# Reading a minibinder interface, mutation by mutation

The target was a protein annotated as Pathogenicity locus, from Methanoplanus sp. FWC-SCC4, possibly a single domain of it.

Target sequence: MELTDIPGVGRTIAADLREAGYSSVSDLKGEVPEDIFFKINYLHRGNVHRSFLYVLRSAVYYADNIESRCLDPELLQWWKWMDG

Starting minibinder sequence: SREEEVVRRILAAMDRETPGGPEFVRLAGAVLAEALRSVDEFGEVTLSAFSADGRHSLFVQMDQNGEFNLEVDDAHVQLDREELELAVALLRRQ

In silico complex, binder last:
């Protein structure tokens, strides 16, 4: 599955993920979203919006659950993963 | 209205507290206008912006239903295309 198959992951976010070494949905499976965010933030010299972390939380959820088809459609919406 | 809520939250940066506020309002208007152009050209958008003082931020992304999901500082607001166009117009009048 391509990264852009993930809801909330378009060409910009997919490019950032590829730069950080994540080329497919399977590469995100089992990852810690915060670790991915820190890596991408480091590559972009500390100027990545926190909503990107929320997108990563949703993307890892998708990657972890797509094969079993146990997806909650609400959890594919990045704003559901905000810290508040 | 949802576009008025977005504008109000962005304009809160104009509060007399910092010189970065008016700069952020102009930046937010430009970023949201660019989001419309990005959708027209590429069919998608993810854009963000930060005020120079780091106190204010904007994130905008179009979802698979064509709705725009914004985070203005710490608040999520969803706009359809017409509402986003109105928000840009209102911000440009500031």
């Amino acid at each position: 599955m391509e990264l852009t198959d993930i809801p909330g992951v378009g060409r910009t976010i997919a490019a950032d993920l590829r730069e950080a070494g994540y080329s497919s949905v399977s590469d995100l499976k089992g990852e810690v979203p915060e670790d991915i965010f820190f890596k991408i933030n480091y590559l972009h010299r500390g100027n990545v919006h926190r909503s990107f972390l929320y997108v990563l939380r949703s993307a890892v959820y998708y990657a972890d659950n797509i094969e079993s088809r146990c997806l909650d459609p609400e959890l594919l919406q990045w704003w559901k993963w905000m810290d508040g | 209205s949802r576009e008025e809520e977005v504008v109000r939250r962005i304009l809160a940066a104009m509060d007399r507290e910092t010189p970065g506020g008016p700069e952020f309002v102009r930046l937010a208007g430009a970023v949201l206008a660019e989001a419309l152009r990005s959708v027209d050209e590429f069919g998608e958008v993810t854009l963000s912006a930060f005020s120079a003082d780091g106190r204010h931020s904007l994130f905008v992304q179009m979802d698979q239903n064509g709705e725009f999901n914004l985070e203005v500082d710490d608040a999520h607001v969803q706009l359809d295309r017409e509402e986003l166009e109105l928000a840009v117009a209102l911000l440009r009048r500031q």

Every structure here was modelled, and every statement about binding is a prediction drawn from those models, not a measurement.

## The strands facing His49 and Trp78

We began with F59L, and predicted affinity fell. In the starting design, our initial reference, Phe59 on the binder's second strand lay against the target's His49, Ser51 and Trp78. Leucine kept the hydrophobic character but gave up the broad, flat ring, which probably suited those aromatic neighbours. The variant could not be placed reliably on the target.

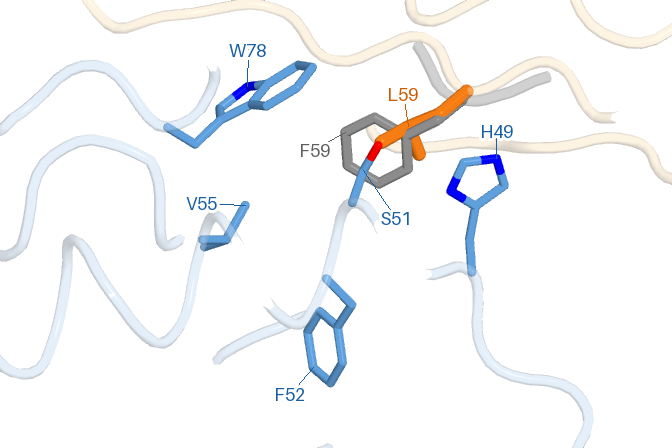
F59L, overlaid on the earlier pose near the target's His49, Ser51 and Trp78, with the old side chain gray, the new one orange and target residues blue. Throughout, dashed lines are the polar contacts of just the one model drawn; some don't hold up in repeat predictions, and the text doesn't count them.

The second design combined T46D with F59L, and predicted binding was again weaker than the reference's. Thr46, on the binder's first strand, had touched the target's Ile13, a nonpolar partner ill suited to aspartate's charge. But the binding mode was uncertain and F59L had been unfavorable alone, so we could not blame the aspartate.

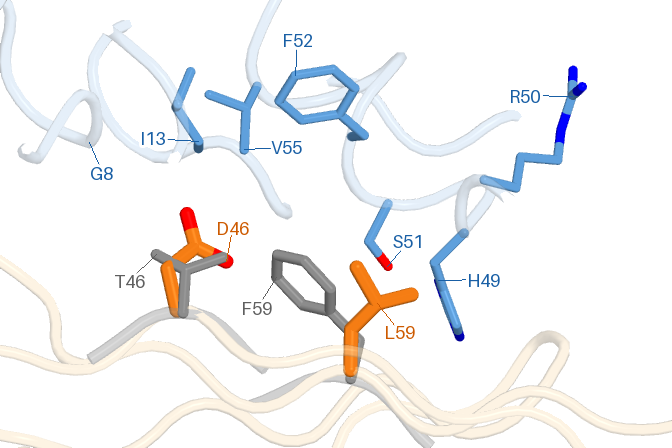
T46D and F59L, overlaid on the earlier pose near the target's Ile13, His49 and Ser51.

N69H was predicted to be neutral. Asn69, on the binder's third strand, rested against the target's Trp78 and Trp79. Histidine could plausibly offer a similar flat, polar surface, although no dependable pose emerged to show it. We kept the reference.

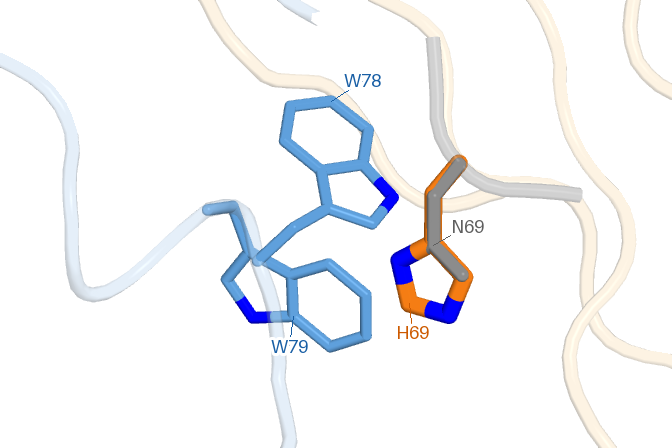
N69H beside the target's Trp78 and Trp79.

With E71H, further along that strand, predicted affinity was lower. The binder's Glu71 had hydrogen-bonded to the target's Ser51 while contacting His49 and Met82. A carboxylate is a good acceptor for a serine hydroxyl, and a bulky, largely uncharged ring may have been a poor substitute. Its own contacts remained unresolved.

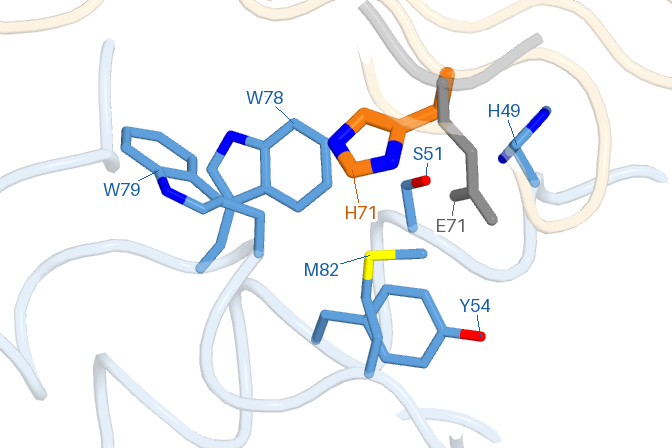
E71H, overlaid on the earlier pose near the target's His49, Ser51 and Met82.

F59Q was predicted to be deleterious. It put a flexible, polar amide where the binder's phenylalanine had met the target's His49, Ser51 and Trp78, and the model settled on no clear arrangement. With both a greasy and a polar replacement faring worse, the ring itself seemed to matter.

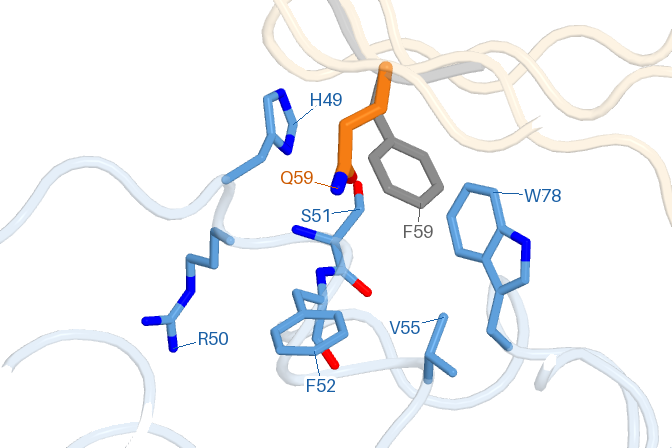
F59Q, overlaid on the earlier pose near the target's His49, Ser51 and Trp78.

## Around Arg11 and His49

The pair F42Q and F50Y left predicted affinity about level. Phe42, on the binder's second helix, had leaned against the target's Arg11, while Phe50, on the first strand, covered the target's Asn47, Val48 and His49. Tyrosine preserved a ring and glutamine removed one. Without a trustworthy pose or separate tests, we could not tell whether both were harmless or their effects cancelled, and neither was kept.

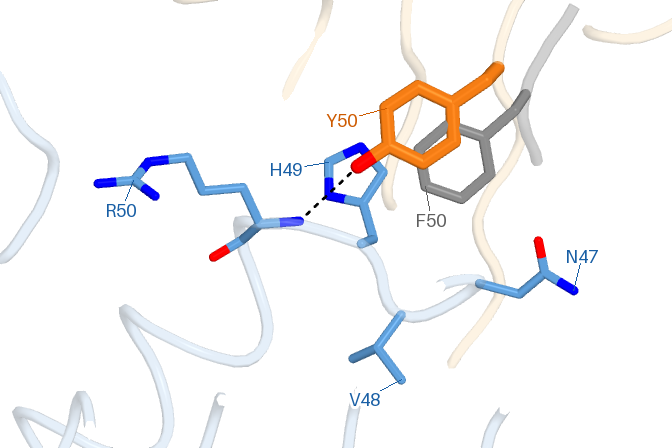
F50Y, from the design that also carried F42Q, beside the target's Asn47, Val48 and His49.

L58I made little difference to predicted binding. On the binder's second strand, leucine and isoleucine alike only grazed the target's His49. Exchanging similar hydrophobic side chains at so marginal a contact gave us no reason to replace the reference.

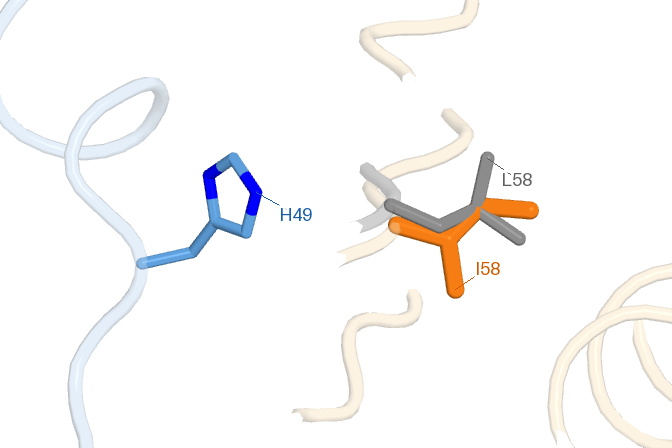
L58I near the target's His49.

For S38E, predicted affinity rose sharply. Ser38, on the binder's second helix, had scarcely reached the target's Arg11. Glutamate, longer and negatively charged, formed a salt bridge with it, joining the one already made by the binder's Glu44. That charge pairing was the likeliest explanation, though the binder's Glu71 also picked up a contact with the target's Trp78. This design became the reference, and S38E was carried forward.

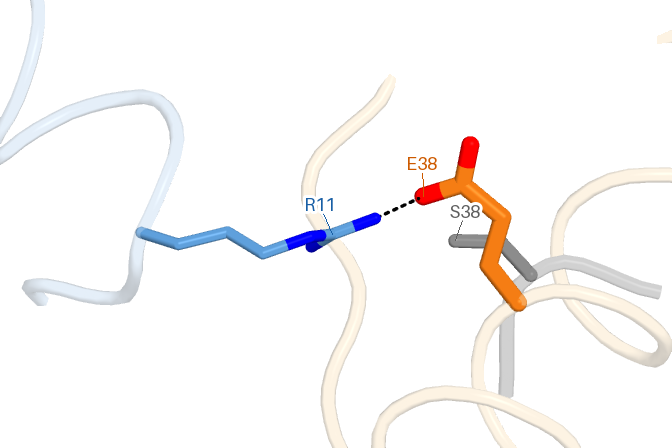
S38E beside the target's Arg11.

## The edge near Gly8 and Trp79

D63V made predicted binding much weaker. Asp63, on the binder's second strand, had only brushed the target's Trp79, so its direct contacts did not explain a loss of that size. The valine variant could not be positioned with any certainty.

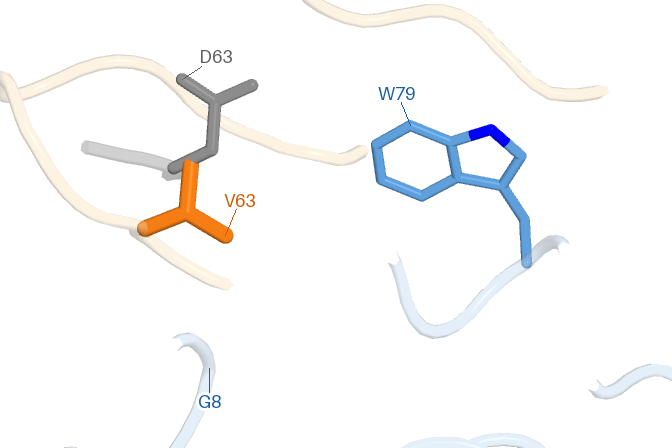
D63V near the target's Gly8 and Trp79.

With D63S, predicted affinity was also lower, though by less. Serine traded the faint contact with the target's Trp79 for a hydrogen bond to the backbone of Gly8. Meanwhile the target's Trp78 gained contact with the binder's His76 and lost it with Glu71. A new hydrogen bond, then, did not guarantee a better design. Both substitutions removed a negative charge, which may have helped the interface or the binder's local shape, and aspartate stayed.

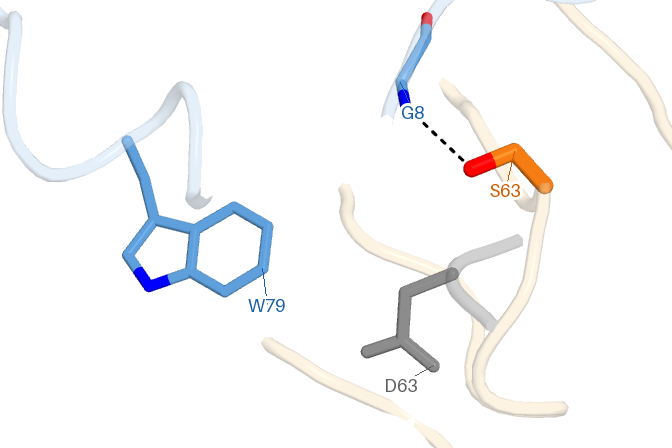
D63S near the target's Gly8 and Trp79.

## Across the sheet and its loops

Combining S57H and F59V was predicted to be strongly deleterious. On the binder's second strand, Ser57 had touched and hydrogen-bonded to the target's His49, which Phe59 also contacted along with Ser51 and Trp78. Histidine may have crowded the serine's site while valine left the ring's space unfilled. That fitted the earlier results at position 59, but the pose was unreliable and we could not divide the loss between the mutations.

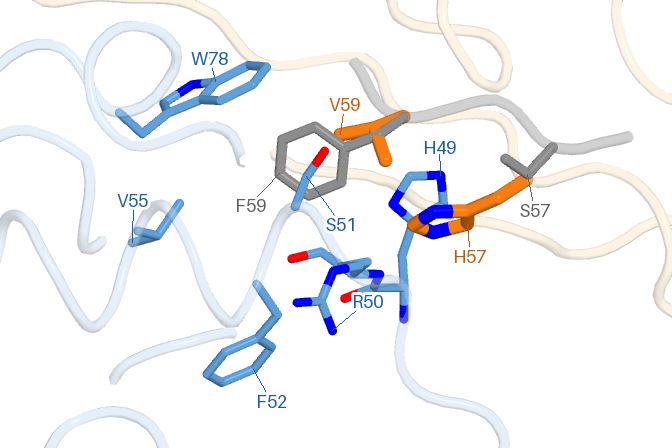
S57H and F59V, overlaid on the earlier pose near the target's His49, Ser51 and Trp78.

Predicted affinity fell steeply with E44D and F50V. From a binder loop, Glu44 had lain against the target's Gly10 and Arg11, forming a salt bridge with the arginine and a hydrogen bond to its backbone. Aspartate kept the charge but shortened the reach, while valine removed the binder's Phe50 ring from beside the target's His49. Either could have mattered, and the model offered no firm placement to decide between them.

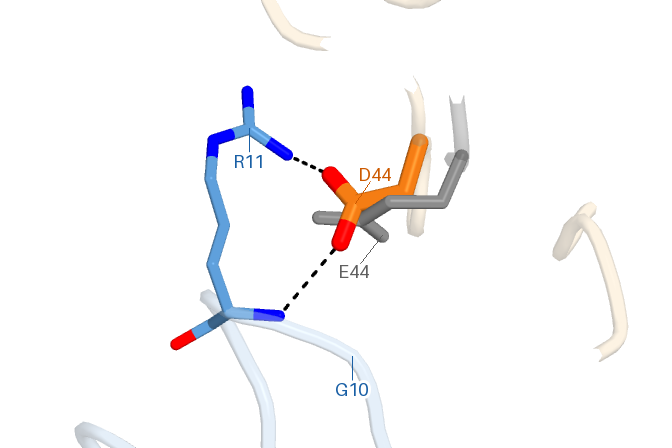
E44D, from the design that also carried F50V, beside the target's Gly10 and Arg11.

Next came Q64F with N69M, for which predicted binding was far weaker. Gln64, in a binder loop, had been in marginal contact with the target's Pro7, and Asn69 had sat against the target's Trp78 and Trp79. Both replacements were larger and more hydrophobic, yet the complex became uncertain. Adding grease near tryptophans was evidently no sure route to improvement, although the phenylalanine alone might have been responsible.

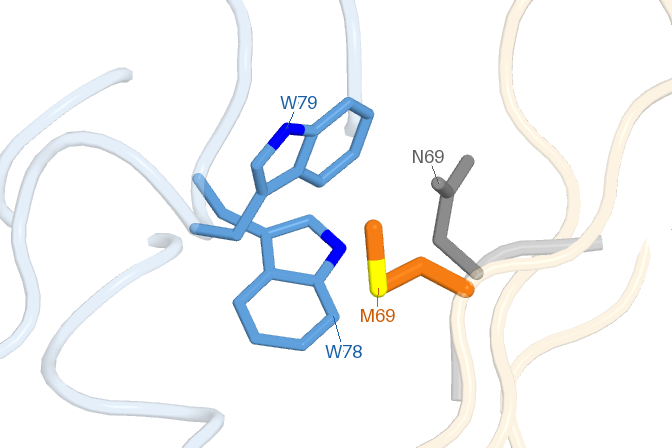
N69M, from the design that also carried Q64F, beside the target's Trp78 and Trp79.

F50W together with Q61Y gave a much lower predicted affinity. Gln61, on the binder's second strand, had nestled against the target's Gly8, hydrogen-bonding to its backbone and to Trp78. An amide can donate and accept hydrogen bonds in a geometry that tyrosine would struggle to copy. Tryptophan also added bulk where the binder's Phe50 had met the target's His49. With no credible pose, crowding at either site remained a conjecture.

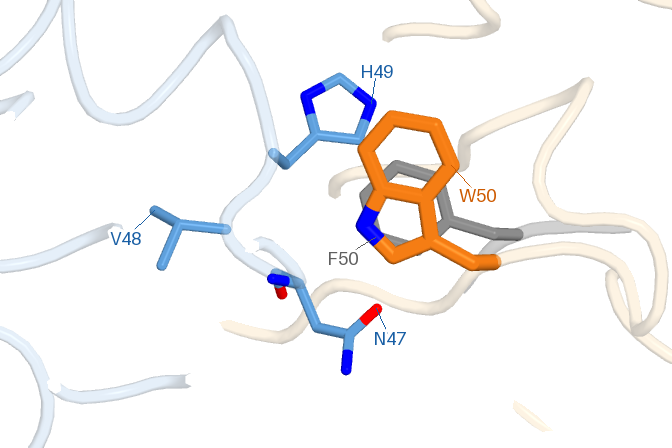
F50W, from the design that also carried Q61Y, overlaid on the earlier pose near the target's Asn47, Val48 and His49.

At the same positions, F50L and Q61M were predicted to be highly deleterious. Methionine roughly matched glutamine's size but lacked the amide that had linked the target's Gly8 and Trp78, and leucine offered no ring to the target's His49. The binding mode was again undetermined. Both pairs were consistent with a need for the glutamine's hydrogen bonds, but both also altered the binder's Phe50.

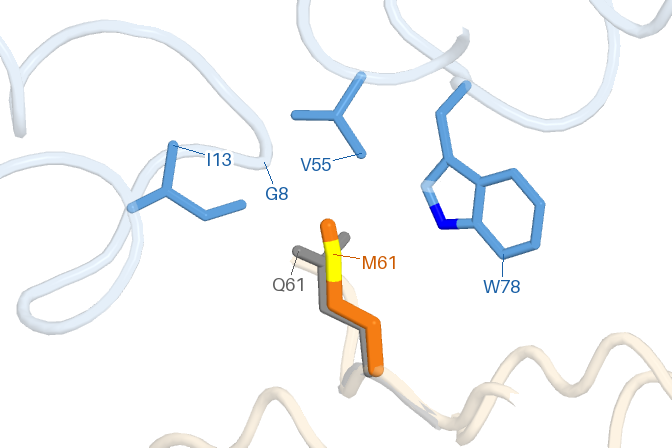
Q61M, from the design that also carried F50L, near the target's Gly8 and Trp78.

## Between Ser51 and Met82

With E71D and A75I, predicted affinity was much higher. In the reference, the binder's Glu71 had hydrogen-bonded to the target's Ser51 and contacted Trp78 and Met82. The shorter aspartate kept the hydrogen bond and the Trp78 contact, but now touched His49 in place of Met82. On the binder's fourth strand, Ala75 had made no persistent contact, whereas isoleucine just reached the target's Met82. The binder's Phe50 also regained contact with the target's Asn47.

Unlike histidine earlier, aspartate preserved the carboxylate, perhaps in a snugger fit, and isoleucine was a reasonable nonpolar neighbour for methionine. Neither was tested alone, so the credit belonged to the pair. Both joined S38E in the new reference.

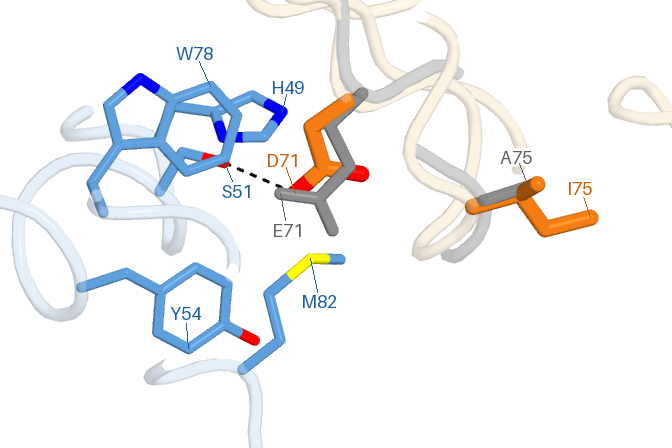
E71D and A75I near the target's His49, Ser51, Trp78 and Met82.

## The periphery and the tryptophan pair

M14R was predicted to be neutral. Neither methionine nor arginine made lasting contact with the target from this binder loop, so the added charge apparently found no partner there. The reference stood.

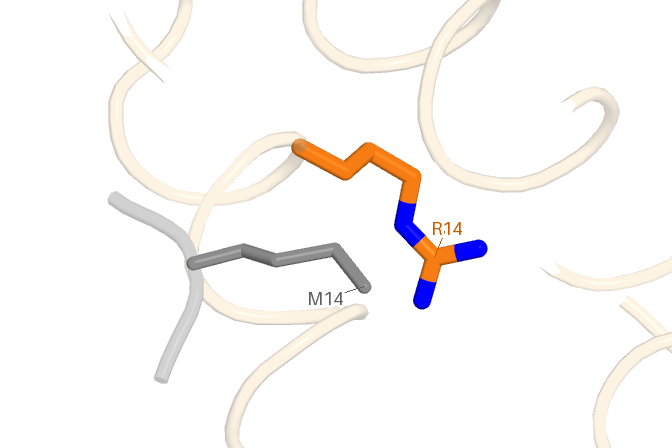
M14R, with the old binder overlaid on the new pose and no target residue close enough to draw.

For A49L with L58Y, predicted binding was much weaker. The binder's Ala49 and Leu58, on the first and second strands, had each only skimmed the target's His49. Leucine at 49 lost that contact, and tyrosine at 58 remained marginal. Such small changes did not account for the outcome. The added bulk may have disturbed the binder's own packing, which the like-sized L58I would have spared.

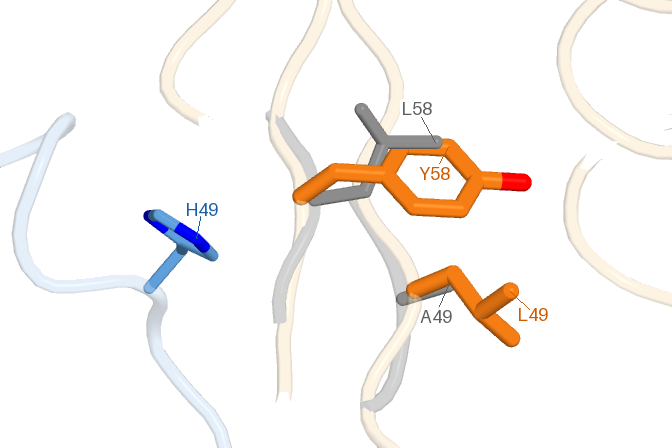
A49L and L58Y near the target's His49.

T18S with N69H left predicted affinity essentially unchanged. Position 18, in a binder loop, made no sustained target contact as either threonine or serine. His69 lay against the target's Trp78 and Trp79 just as asparagine had, in keeping with the earlier neutral prediction for N69H. Neither mutation was retained.

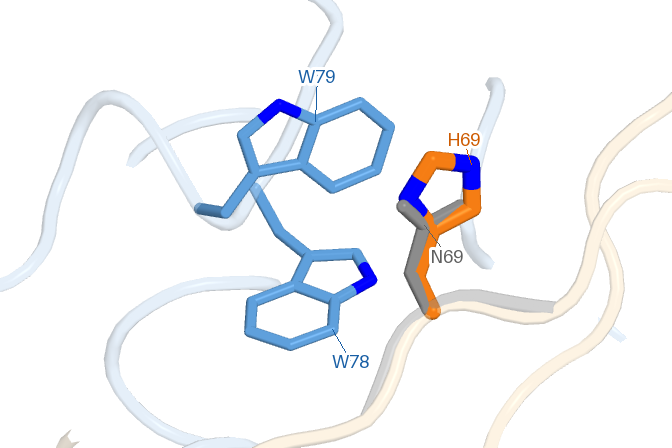
N69H, from the design that also carried T18S, beside the target's Trp78 and Trp79.

## What the predictions favored

The best design overall carried S38E, E71D and A75I. Its predicted affinity was far higher than that of the start, and its interface was modelled with confidence.

Final sequence: SREEEVVRRILAAMDRETPGGPEFVRLAGAVLAEALREVDEFGEVTLSAFSADGRHSLFVQMDQNGEFNLDVDDIHVQLDREELELAVALLRRQ

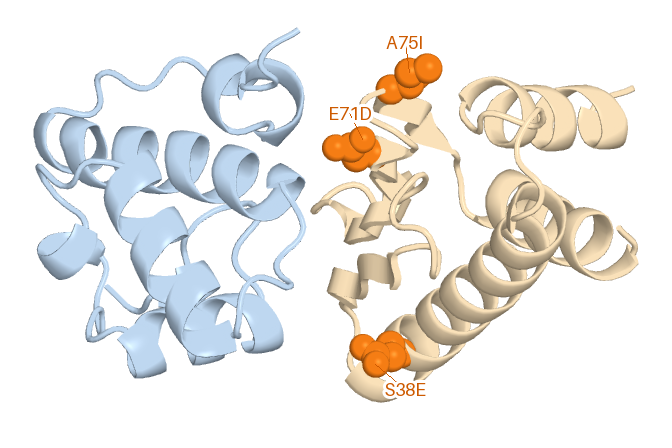
The whole final complex, with the target pale blue, the binder pale orange and the side chains that differ from the start as orange spheres.

Around the target's Arg11, the predictions favored acidic side chains long enough to reach it. The binder's Glu38 and Glu44 both formed salt bridges, with Phe42 alongside and Thr46 against the target's Ile13. Glu38 was the clearest lesson, because its gain came from a single mutation.

At the target's His49, Ser51 and Trp78, they favored an aromatic ring at binder position 59 and a carboxylate at 71, best as aspartate accompanied by Ile75. The binder's Ser48, Phe50 and Ser57 completed the surroundings of His49, and Gln61 linked the target's Gly8 and Trp78 through hydrogen bonds. Keeping a ring of phenylalanine's size at 50, a small polar residue at 57 and an amide at 61 looked prudent, although that evidence came only from paired mutations. Against the target's tryptophans, binder position 69 accepted asparagine or histidine, while the binder's His76 contacted Trp79 and Met82.

The predictions argued against removing the Phe59 ring, putting histidine at 71, replacing Asp63, or enlarging binder positions 49 and 58 together, even though those last three positions hardly met the target. They favored a binder that kept its aromatic and hydrogen-bonding centre, complemented the charge of Arg11, and presented an acid of the right length to Ser51.